# Changing an antibody Fv against the transcription factor Pcc1

The target is the transcription factor Pcc1 from Candidatus Woesearchaeota archaeon; the sequence used may be one domain of it. The binder is an antibody Fv, with residues numbered sequentially along each chain.

Target: MNSTAEIIVETGEPEKLIDCFKPEIKKGDRSKFDIKENERSVVFEVSAKDSTALRATLNSISKLLIVYEKINEVKDEQGN

Starting design: VH: EVQLVESGGGLVQPGGSLRLSCAASGFTFSKYYMSWVRQAPGKGLEWVSVISSSGRIYYADSVKGRFTISRHNSKNTLYLQMNSLRAEDTAVYYCARLNNGAFVWGQGTTVTVSS VL: DIVMTQSPSFLSASVGDRVTITCRASQGISDYLAWYQQKPGKAPKLLIYAASNLESGVPSRFSGSGSGTEFTLTISSLQPEDFATYYCQQHLYDPSITFGQGTKLEIK

Structure prediction before any mutation:
Amino acid sequence: MNSTAEIIVETGEPEKLIDCFKPEIKKGDRSKFDIKENERSVVFEVSAKDSTALRATLNSISKLLIVYEKINEVKDEQGN
Amino acid sequence: EVQLVESGGGLVQPGGSLRLSCAASGFTFSKYYMSWVRQAPGKGLEWVSVISSSGRIYYADSVKGRFTISRHNSKNTLYLQMNSLRAEDTAVYYCARLNNGAFVWGQGTTVTVSS
Amino acid sequence: DIVMTQSPSFLSASVGDRVTITCRASQGISDYLAWYQQKPGKAPKLLIYAASNLESGVPSRFSGSGSGTEFTLTISSLQPEDFATYYCQQHLYDPSITFGQGTKLEIK
């Protein structure tokens, strides 16, 4: 059974978001994700062999997005 | 107003090279993704390449390894270096600005690859 | 690859007619779709971006709708200057930037 998911994150700075995720990208035996972009969003494409692997990968993406958002809140208060 | 003016098109033999230029004005060039799109005679539109505001680059499979997109932000200029040209590369080449998922187009420059 | 299929490929209509052109994507593209008008010998002109937003300077008789995989361009009352070829285009992510094959709209 193959499970897939697509997460679209709208952002004015898609390249900045991708660069933050590149150090955290890991390719597992049971799941993987690709990060793609356009000029106004980042698209995560996830594939997994089963639902447990899918859930774990989606949780990892969500956790990193939360960290990214926190970092940007601090920067916005300091200079923009 | 946005203006995009392409140049450098012409007649070239198969295996030859051409460099296209696009002079941009009327917007902050360095902030936008820029693209090349082509149209063969009597055919539809085909995306060729895009370069991001920070220099990240993508190519269509049909041109990968033969074409090189580049930009010079202080000169407001986009380039396309075309090497190893083939007859199927014959087209009008449009410079385009990408914004909100859509293109704003220049006037086009014609490239003809013929023996 | 995200394939964009336009329907019809050819359309004949009279001034004053309501015209609808459809575009179908081979996968979901949210609202990341644009419509262009192209007249012979001219560059394409942007009409609609993000599926439904009218570009500045485009007459209000043009409208776009749809999301996901099905999209329409509607001309509510056809004018003589509207006879052209129309293209849809998707850009969900790089390097997937694809156009429909075009719809040629002719008089009569």

Every verdict on binding below comes from a computed interface score, and the structures are likewise modelled, not measured.

## VH Asn100 to Trp, VH Gly101 to Arg, VL Ser30 to Arg

The first mutant joins two neighbouring changes in CDR-H3, Asn100 to Trp and Gly101 to Arg, with Ser30 to Arg in CDR-L1. It comes out ahead of the starting design in the prediction, so all three changes are carried forward. Both H3 residues already hold the target's Glu39 through backbone hydrogen bonds, and both keep them. Trp100 adds contact with the target's Arg40. Arg101 adds a salt bridge to Glu10 and a hydrogen bond to Asn38, and it also lies against Asn38 and Arg40. In VL, Arg30 rests on Ile8, which Ser30 hardly reached. Some contacts of VH Tyr33 and VL Tyr32 are lost. The likeliest gain is a positive charge placed among the target's glutamates, though the three changes are not separated.

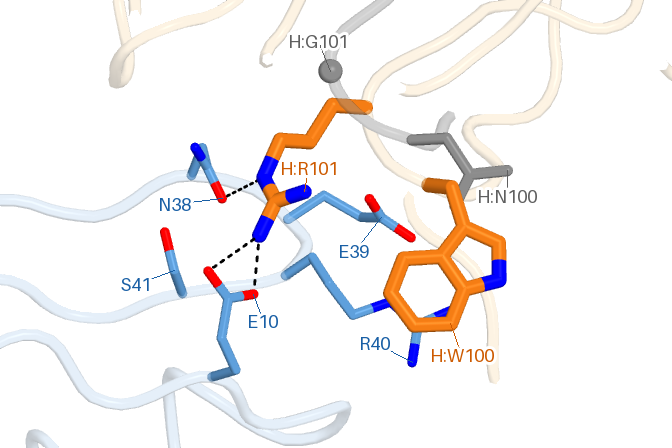
VH Asn100 to Trp and VH Gly101 to Arg near target residues Glu10, Asn38, Glu39, Arg40 and Ser41 (blue), with old side chains in gray and new ones in orange. Only one of the repeated predictions is pictured each time, with dashes for its possible hydrogen bonds; the discussion ignores those that don't recur across predictions.

## VH Ser53 to Ala, VL Tyr32 to Trp

Here Ser53 in CDR-H2 becomes Ala and Tyr32 in CDR-L1 becomes Trp. The mutant falls far behind the working design, which stays as it was. Ser53 makes only marginal contact with the target's Glu15, whereas VL Tyr32 now hydrogen-bonds to Glu10. The model gives no reliable placement for either new residue. Trp is larger and lacks tyrosine's hydroxyl, so losing the bond to Glu10 may matter, but the pair leaves the blame unassigned.

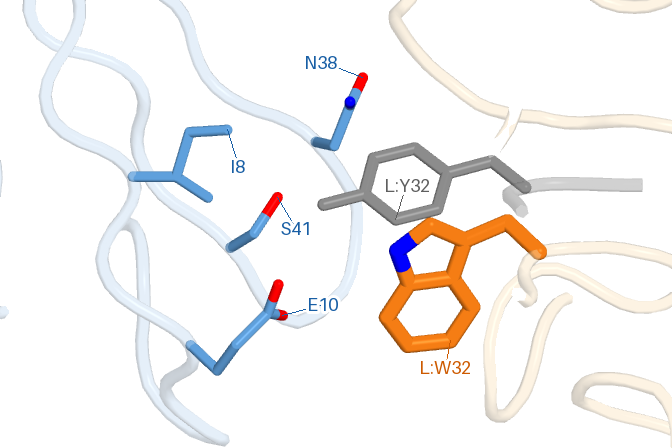
VL Tyr32 to Trp, shown with target residues Ile8, Glu10, Asn38 and Ser41.

## VH Tyr33 to Arg, VL Tyr32 to His

This mutant replaces a tyrosine in each chain: Tyr33 in CDR-H1 becomes Arg, and VL Tyr32 becomes His. The predicted effect is strongly negative, and the working design stands. VH Tyr33 lies against the target's Glu15 and Glu39, and VL Tyr32 bonds to Glu10. An arginine near two glutamates looks reasonable on charge alone, yet the new interface is not modelled with confidence. Perhaps the broad aromatic surface of Tyr33 counts for more than charge here, though the VL change could equally be responsible.

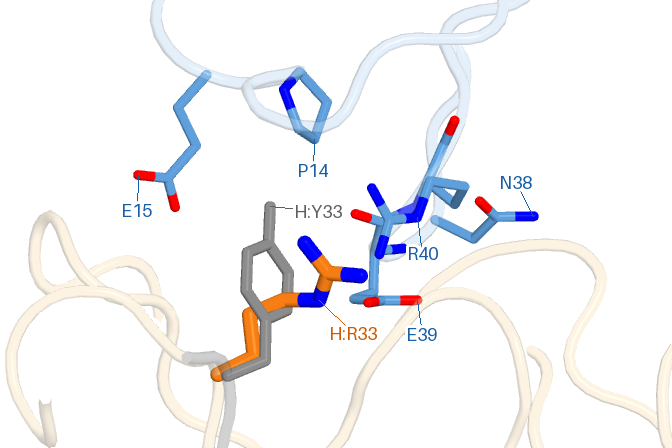
VH Tyr33 to Arg, laid onto the earlier design's pose, with target residues Pro14, Glu15, Asn38, Glu39 and Arg40.

## VL Tyr32 to Trp, VL Asp94 to Ser, VL Pro95 to Asp

All three changes are in VL: Tyr32 to Trp in CDR-L1, then Asp94 to Ser and Pro95 to Asp in CDR-L3. Together they are inferior by the score, plainly but not drastically, and none is kept. Asp94 pairs with the target's Glu37 backbone to backbone, while its acidic side chain sits close to that glutamate's like charge. Pro95 has no steady contact. Removing the acid at 94 should ease repulsion, so the loss may lie elsewhere, possibly with Trp32, but the uncertain pose cannot settle it.

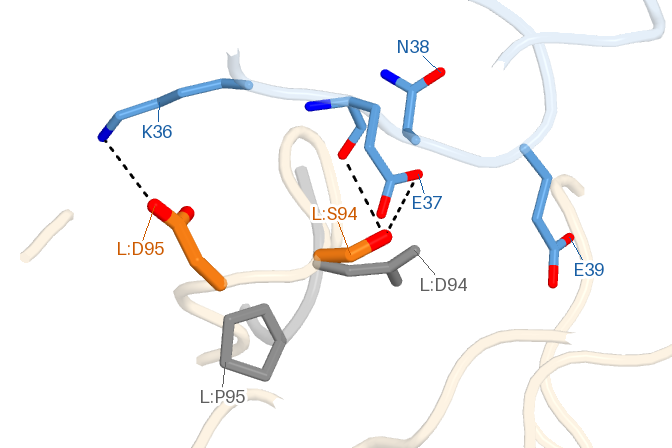
VL Asp94 to Ser and VL Pro95 to Asp, with target residues Lys36, Glu37, Asn38 and Glu39.

## VH Tyr33 to Asp, VL Tyr32 to Leu, VL Tyr93 to Phe

Three tyrosines change at once: VH Tyr33 to Asp, VL Tyr32 to Leu and, in CDR-L3, VL Tyr93 to Phe. This mutant greatly underperforms the working design in silico and is dropped. Tyr93 hydrogen-bonds to the target's Lys36 and lies against Lys36 and Glu37; Phe keeps the ring but cannot make that side-chain bond. Asp33 would put a negative charge beside Glu15 and Glu39, a probable source of repulsion. How much each change costs is unknown.

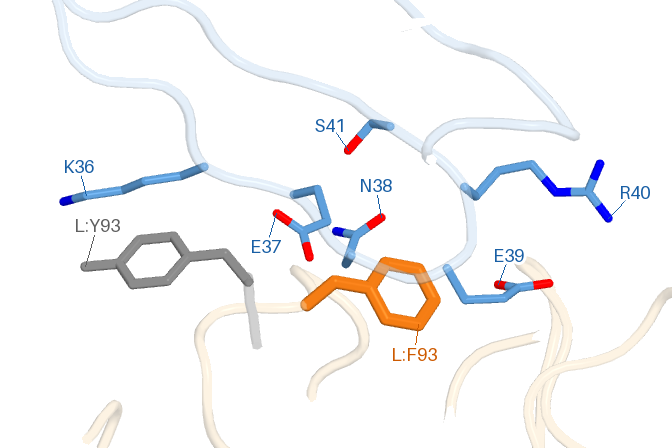
VL Tyr93 to Phe, laid onto the earlier design's pose, with target residues Lys36, Glu37, Asn38, Glu39, Arg40 and Ser41.

## VH Tyr33 to Arg, VH Trp100 to Asp, VH Ala102 to Gly

Arg returns at VH Tyr33, now with two CDR-H3 changes, Trp100 to Asp and Ala102 to Gly. The combination is predicted to be highly deleterious, and the working design is unchanged. Trp100 rests on the target's Arg40 and its backbone holds Glu39; Ala102 has no steady contact. Asp gives up the large aromatic surface and brings an acid near Glu39, which may hurt. VL Tyr32 is untouched this time, so Arg33 has now failed without a change there, though still not alone.

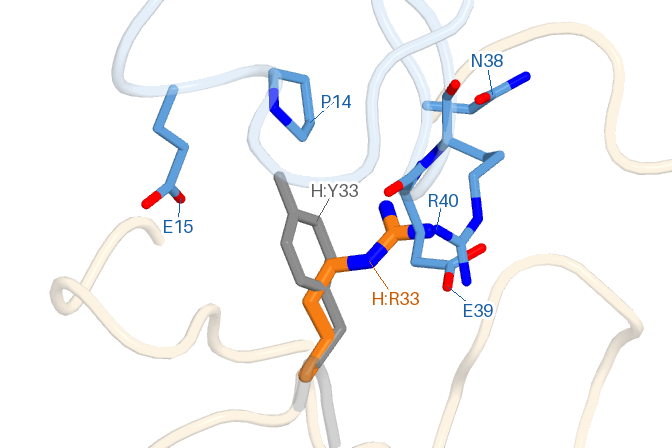
VH Tyr33 to Arg, laid onto the earlier design's pose, with target residues Pro14, Glu15, Asn38, Glu39 and Arg40.

## VH Arg56 to Asn, VH Asn99 to Tyr

This mutant changes Arg56 in CDR-H2 to Asn and Asn99 in CDR-H3 to Tyr. It comes out behind the working design, by a clear but not extreme margin, and neither change is adopted. Arg56 forms a salt bridge with the target's Glu37, which neutral Asn cannot do. That loss is a sensible suspect. Asn99 only grazes Glu39, and whether the bulkier Tyr disturbs the loop cannot be read from the model.

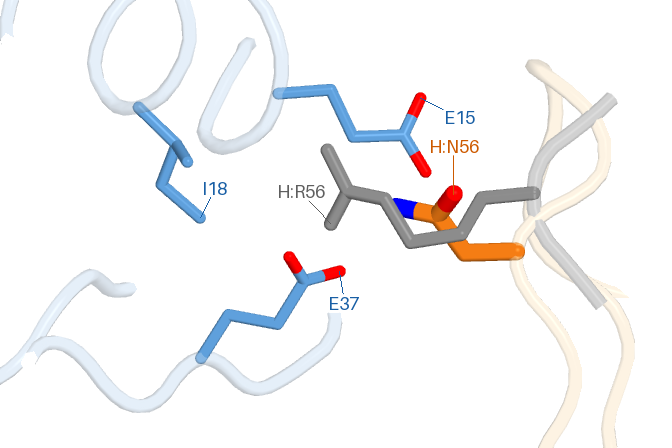
VH Arg56 to Asn, with target residues Glu15, Ile18 and Glu37.

## VH Tyr33 to His, VH Ser53 to Asp, VL Tyr93 to Glu

VH Tyr33 becomes His, VH Ser53 becomes Asp and VL Tyr93 becomes Glu. By the score the mutant is far inferior, so the working design remains. His33 is a smaller ring than the tyrosine that covers Glu15 and Glu39. The two new acids would sit near target glutamates, Asp53 by Glu15 and Glu93 by Glu37, so like-charge repulsion is a plausible cause. The changes cannot be ranked against one another.

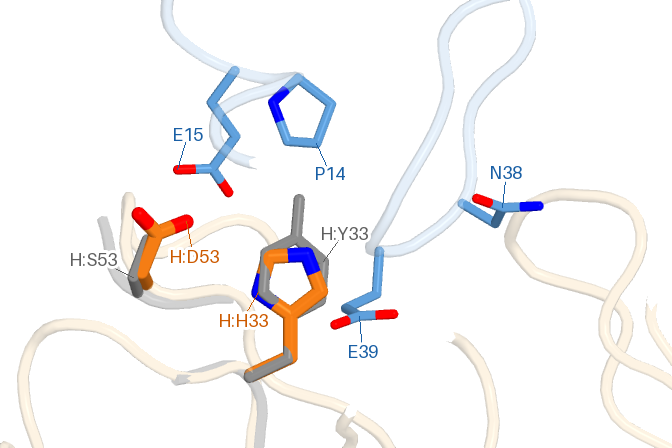
VH Tyr33 to His and VH Ser53 to Asp, laid onto the earlier design's pose, with target residues Pro14, Glu15, Asn38 and Glu39.

## VH Tyr33 to Ser, VH Leu98 to Ile

Tyr33 is cut down to Ser, and Leu98 in CDR-H3 becomes Ile. The prediction puts this mutant far behind, and nothing is carried forward. Leu98 lies against the target's Glu39, close to where Tyr33 also makes contact. Ile is similar in size and greasiness to Leu, whereas Ser removes the whole aromatic ring, so the change at 33 is the likelier culprit, though not a proven one.

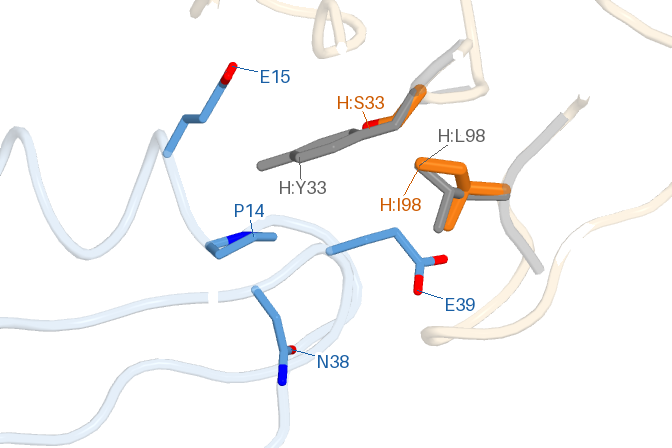
VH Tyr33 to Ser and VH Leu98 to Ile, laid onto the earlier design's pose, with target residues Pro14, Glu15, Asn38 and Glu39.

## VH Trp100 to Asp, VL Tyr32 to Phe, VL His91 to Ser

VH Trp100 becomes Asp, VL Tyr32 becomes Phe and, in CDR-L3, VL His91 becomes Ser. The predicted effect is again heavily negative, and the working design holds. Phe32 keeps tyrosine's ring but loses the hydroxyl, and with it the side-chain bond to the target's Glu10. His91 lies against Asn38 and also bonds to it through the backbone; Ser offers much less surface. Any of the three losses could contribute.

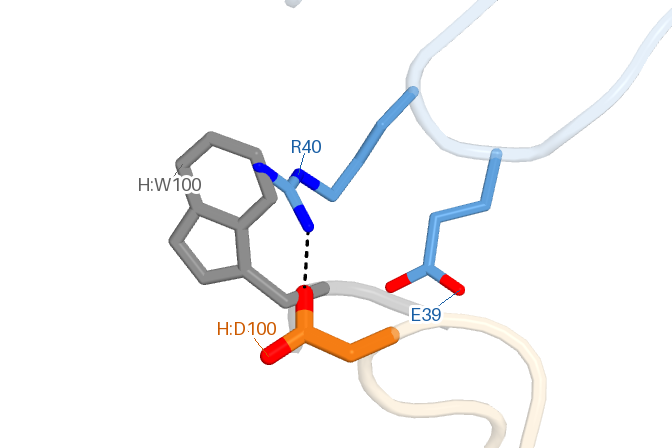
VH Trp100 to Asp, with target residues Glu39 and Arg40.

## VH Ser52 to Gly, VH Ser53 to Ala

Two neighbouring serines in CDR-H2 shrink: Ser52 to Gly and Ser53 to Ala. This mutant outperforms the working design in silico, and both changes are kept. Ser52 gives up its hydrogen bond to the target's Glu15, and Gly52 hardly touches that residue. In exchange, the backbones of Ala53, Gly55 and Arg56 all bond to Glu15, while Ser54 swaps its hydrogen bond for close contact. The smaller side chains may let the loop sit nearer the helix that carries Glu15. Ala53 was also in the failed mutant with VL Trp32, which shifts suspicion there toward the tryptophan.

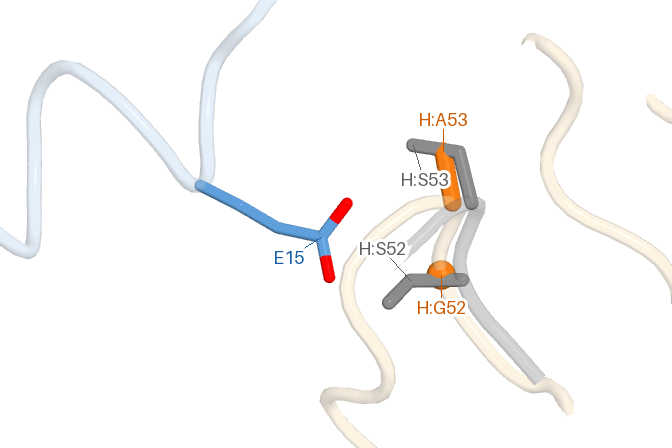
VH Ser52 to Gly and VH Ser53 to Ala, with target residue Glu15.

## VL Tyr32 to Trp, VL Pro95 to Asp

Trp is tried again at VL Tyr32, paired with Pro95 to Asp. The pair is predicted to be strongly deleterious, and the working design is retained. Tyr32 still bonds to the target's Glu10, and Pro95 still has no steady contact to lose. That points to Trp32 as the more likely problem, in line with its two earlier failures, but no variant isolates it.

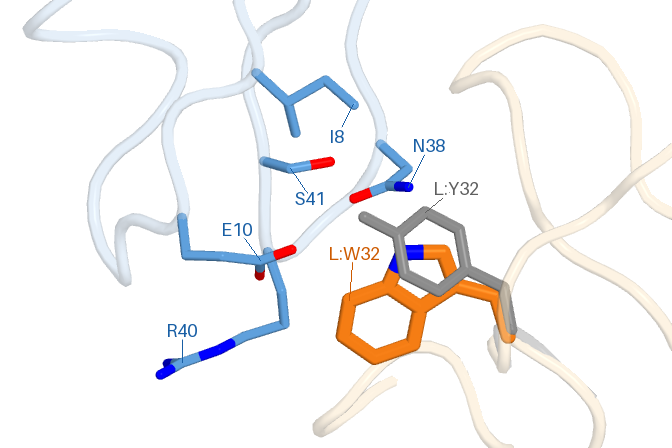
VL Tyr32 to Trp, laid onto the earlier design's pose, with target residues Ile8, Glu10, Asn38, Arg40 and Ser41.

## VH Gly52 to Ser, VH Trp100 to Asp, VL His91 to Ser

Gly52 goes back to Ser, while VH Trp100 to Asp and VL His91 to Ser appear together once more. The mutant lands far behind the working design, and all three changes are discarded. Ser52 was tolerated in earlier working designs, so the other two are the stronger suspects. Both replace a broad ring with a small polar or acidic group, at Arg40 and Asn38 of the target respectively.

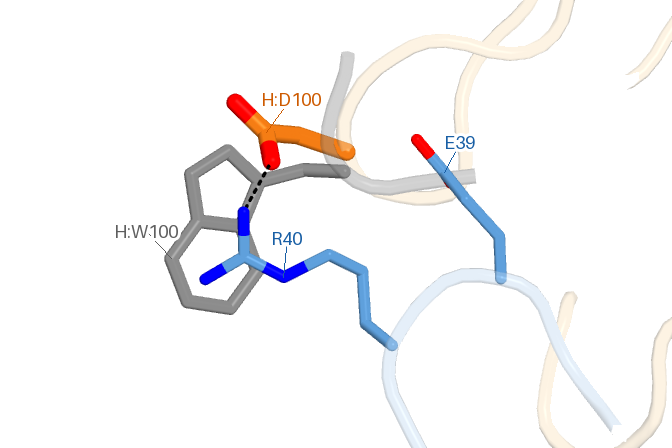
VH Trp100 to Asp, with target residues Glu39 and Arg40.

## VH Tyr58 to Asn, VL His91 to Gln, VL Asp94 to Ser

In CDR-H2, Tyr58 becomes Asn; in CDR-L3, His91 becomes Gln and Asp94 becomes Ser. This mutant is far inferior by the score, and the working design does not move. Tyr58 both hydrogen-bonds to the target's Glu37 and lies against it. Asn is polar but has no ring to cover that residue, a likely cost. Gln91 likewise lacks histidine's ring. The share owed to Ser94 stays open.

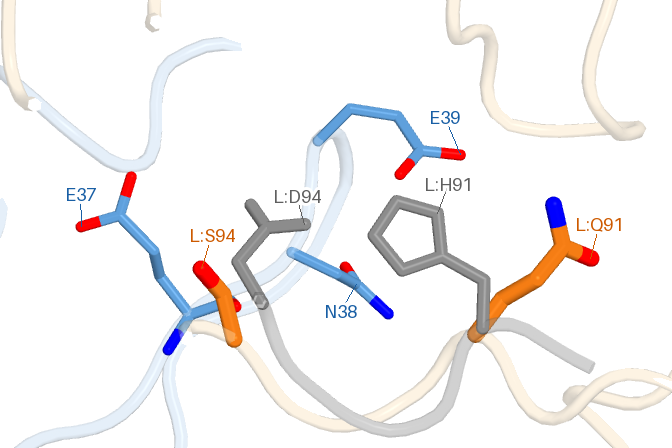
VL His91 to Gln and VL Asp94 to Ser, with target residues Glu37, Asn38 and Glu39.

## VH Asn99 to His, VL Asp94 to Ser, VL Pro95 to Asp

VH Asn99 becomes His, while VL Asp94 to Ser and Pro95 to Asp return without a change at VL Tyr32. The mutant is superior to the working design by the score, and all three changes are carried forward. Ser94 keeps the backbone pairing with the target's Glu37 and adds side-chain hydrogen bonds to it, where Asp94 had set like charges together; this is the clearest likely gain. VH Tyr33 also now bonds to Glu37. His99 and Asp95 make only slight contact. The costs are the Arg56 salt bridge to Glu37, the VL Tyr32 bond to Glu10 and the His91 backbone bond to Asn38.

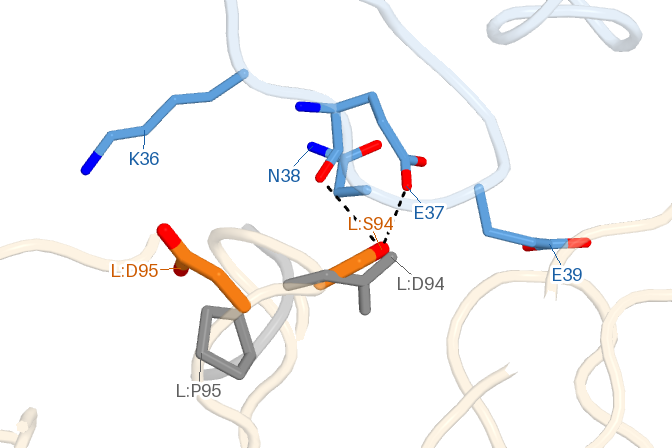
VL Asp94 to Ser and VL Pro95 to Asp, with target residues Lys36, Glu37, Asn38 and Glu39.

## The final design

The best design of the run is this last mutant, predicted to be far better than the start. It carries Gly52, Ala53, His99, Trp100 and Arg101 in VH, and Arg30, Ser94 and Asp95 in VL.

Final design: VH: EVQLVESGGGLVQPGGSLRLSCAASGFTFSKYYMSWVRQAPGKGLEWVSVIGASGRIYYADSVKGRFTISRHNSKNTLYLQMNSLRAEDTAVYYCARLHWRAFVWGQGTTVTVSS VL: DIVMTQSPSFLSASVGDRVTITCRASQGIRDYLAWYQQKPGKAPKLLIYAASNLESGVPSRFSGSGSGTEFTLTISSLQPEDFATYYCQQHLYSDSITFGQGTKLEIK

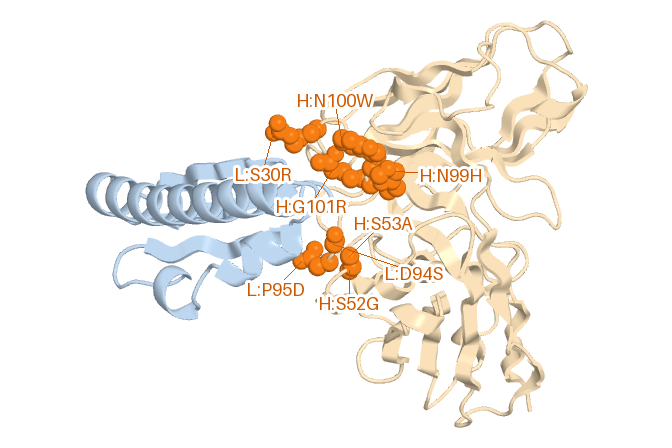
The whole final complex, with the target in pale blue, the binder in pale orange and the side chains that differ from the start as orange spheres.

## What this target wants from a binder

The predictions favor a binder that answers an acidic surface, with Glu10, Glu15, Glu37 and Glu39 at its heart, using aromatic rings, hydrogen bonds and well-placed positive charge.

VH Tyr33 is best left as tyrosine: Arg, Asp, His and Ser all appear only in mutants that fare far worse, though always with other changes. Tyr58 covers and bonds to Glu37, and its one replacement, Asn, also failed in company. At the tip of CDR-H3, Trp100 and Arg101 suit Arg40 and Glu10, and Asp at 100 is best avoided. Small residues at 52 and 53 favor backbone bonding to Glu15.

In VL, a small, neutral, hydrogen-bonding side chain at 94 suits Glu37 better than an acid. His91 and Tyr93 are safest kept. Tyr32 is subtler: Trp, His, Leu and Phe all sit in losing mutants, yet the final design improves even after its bond to Glu10 is gone. Arg56 also deserves caution, since Asn there accompanied a loss, but its salt bridge proves dispensable in the final model.

Above all, the predictions advise against adding acids beside the target's glutamates or trimming the aromatic residues that cover them.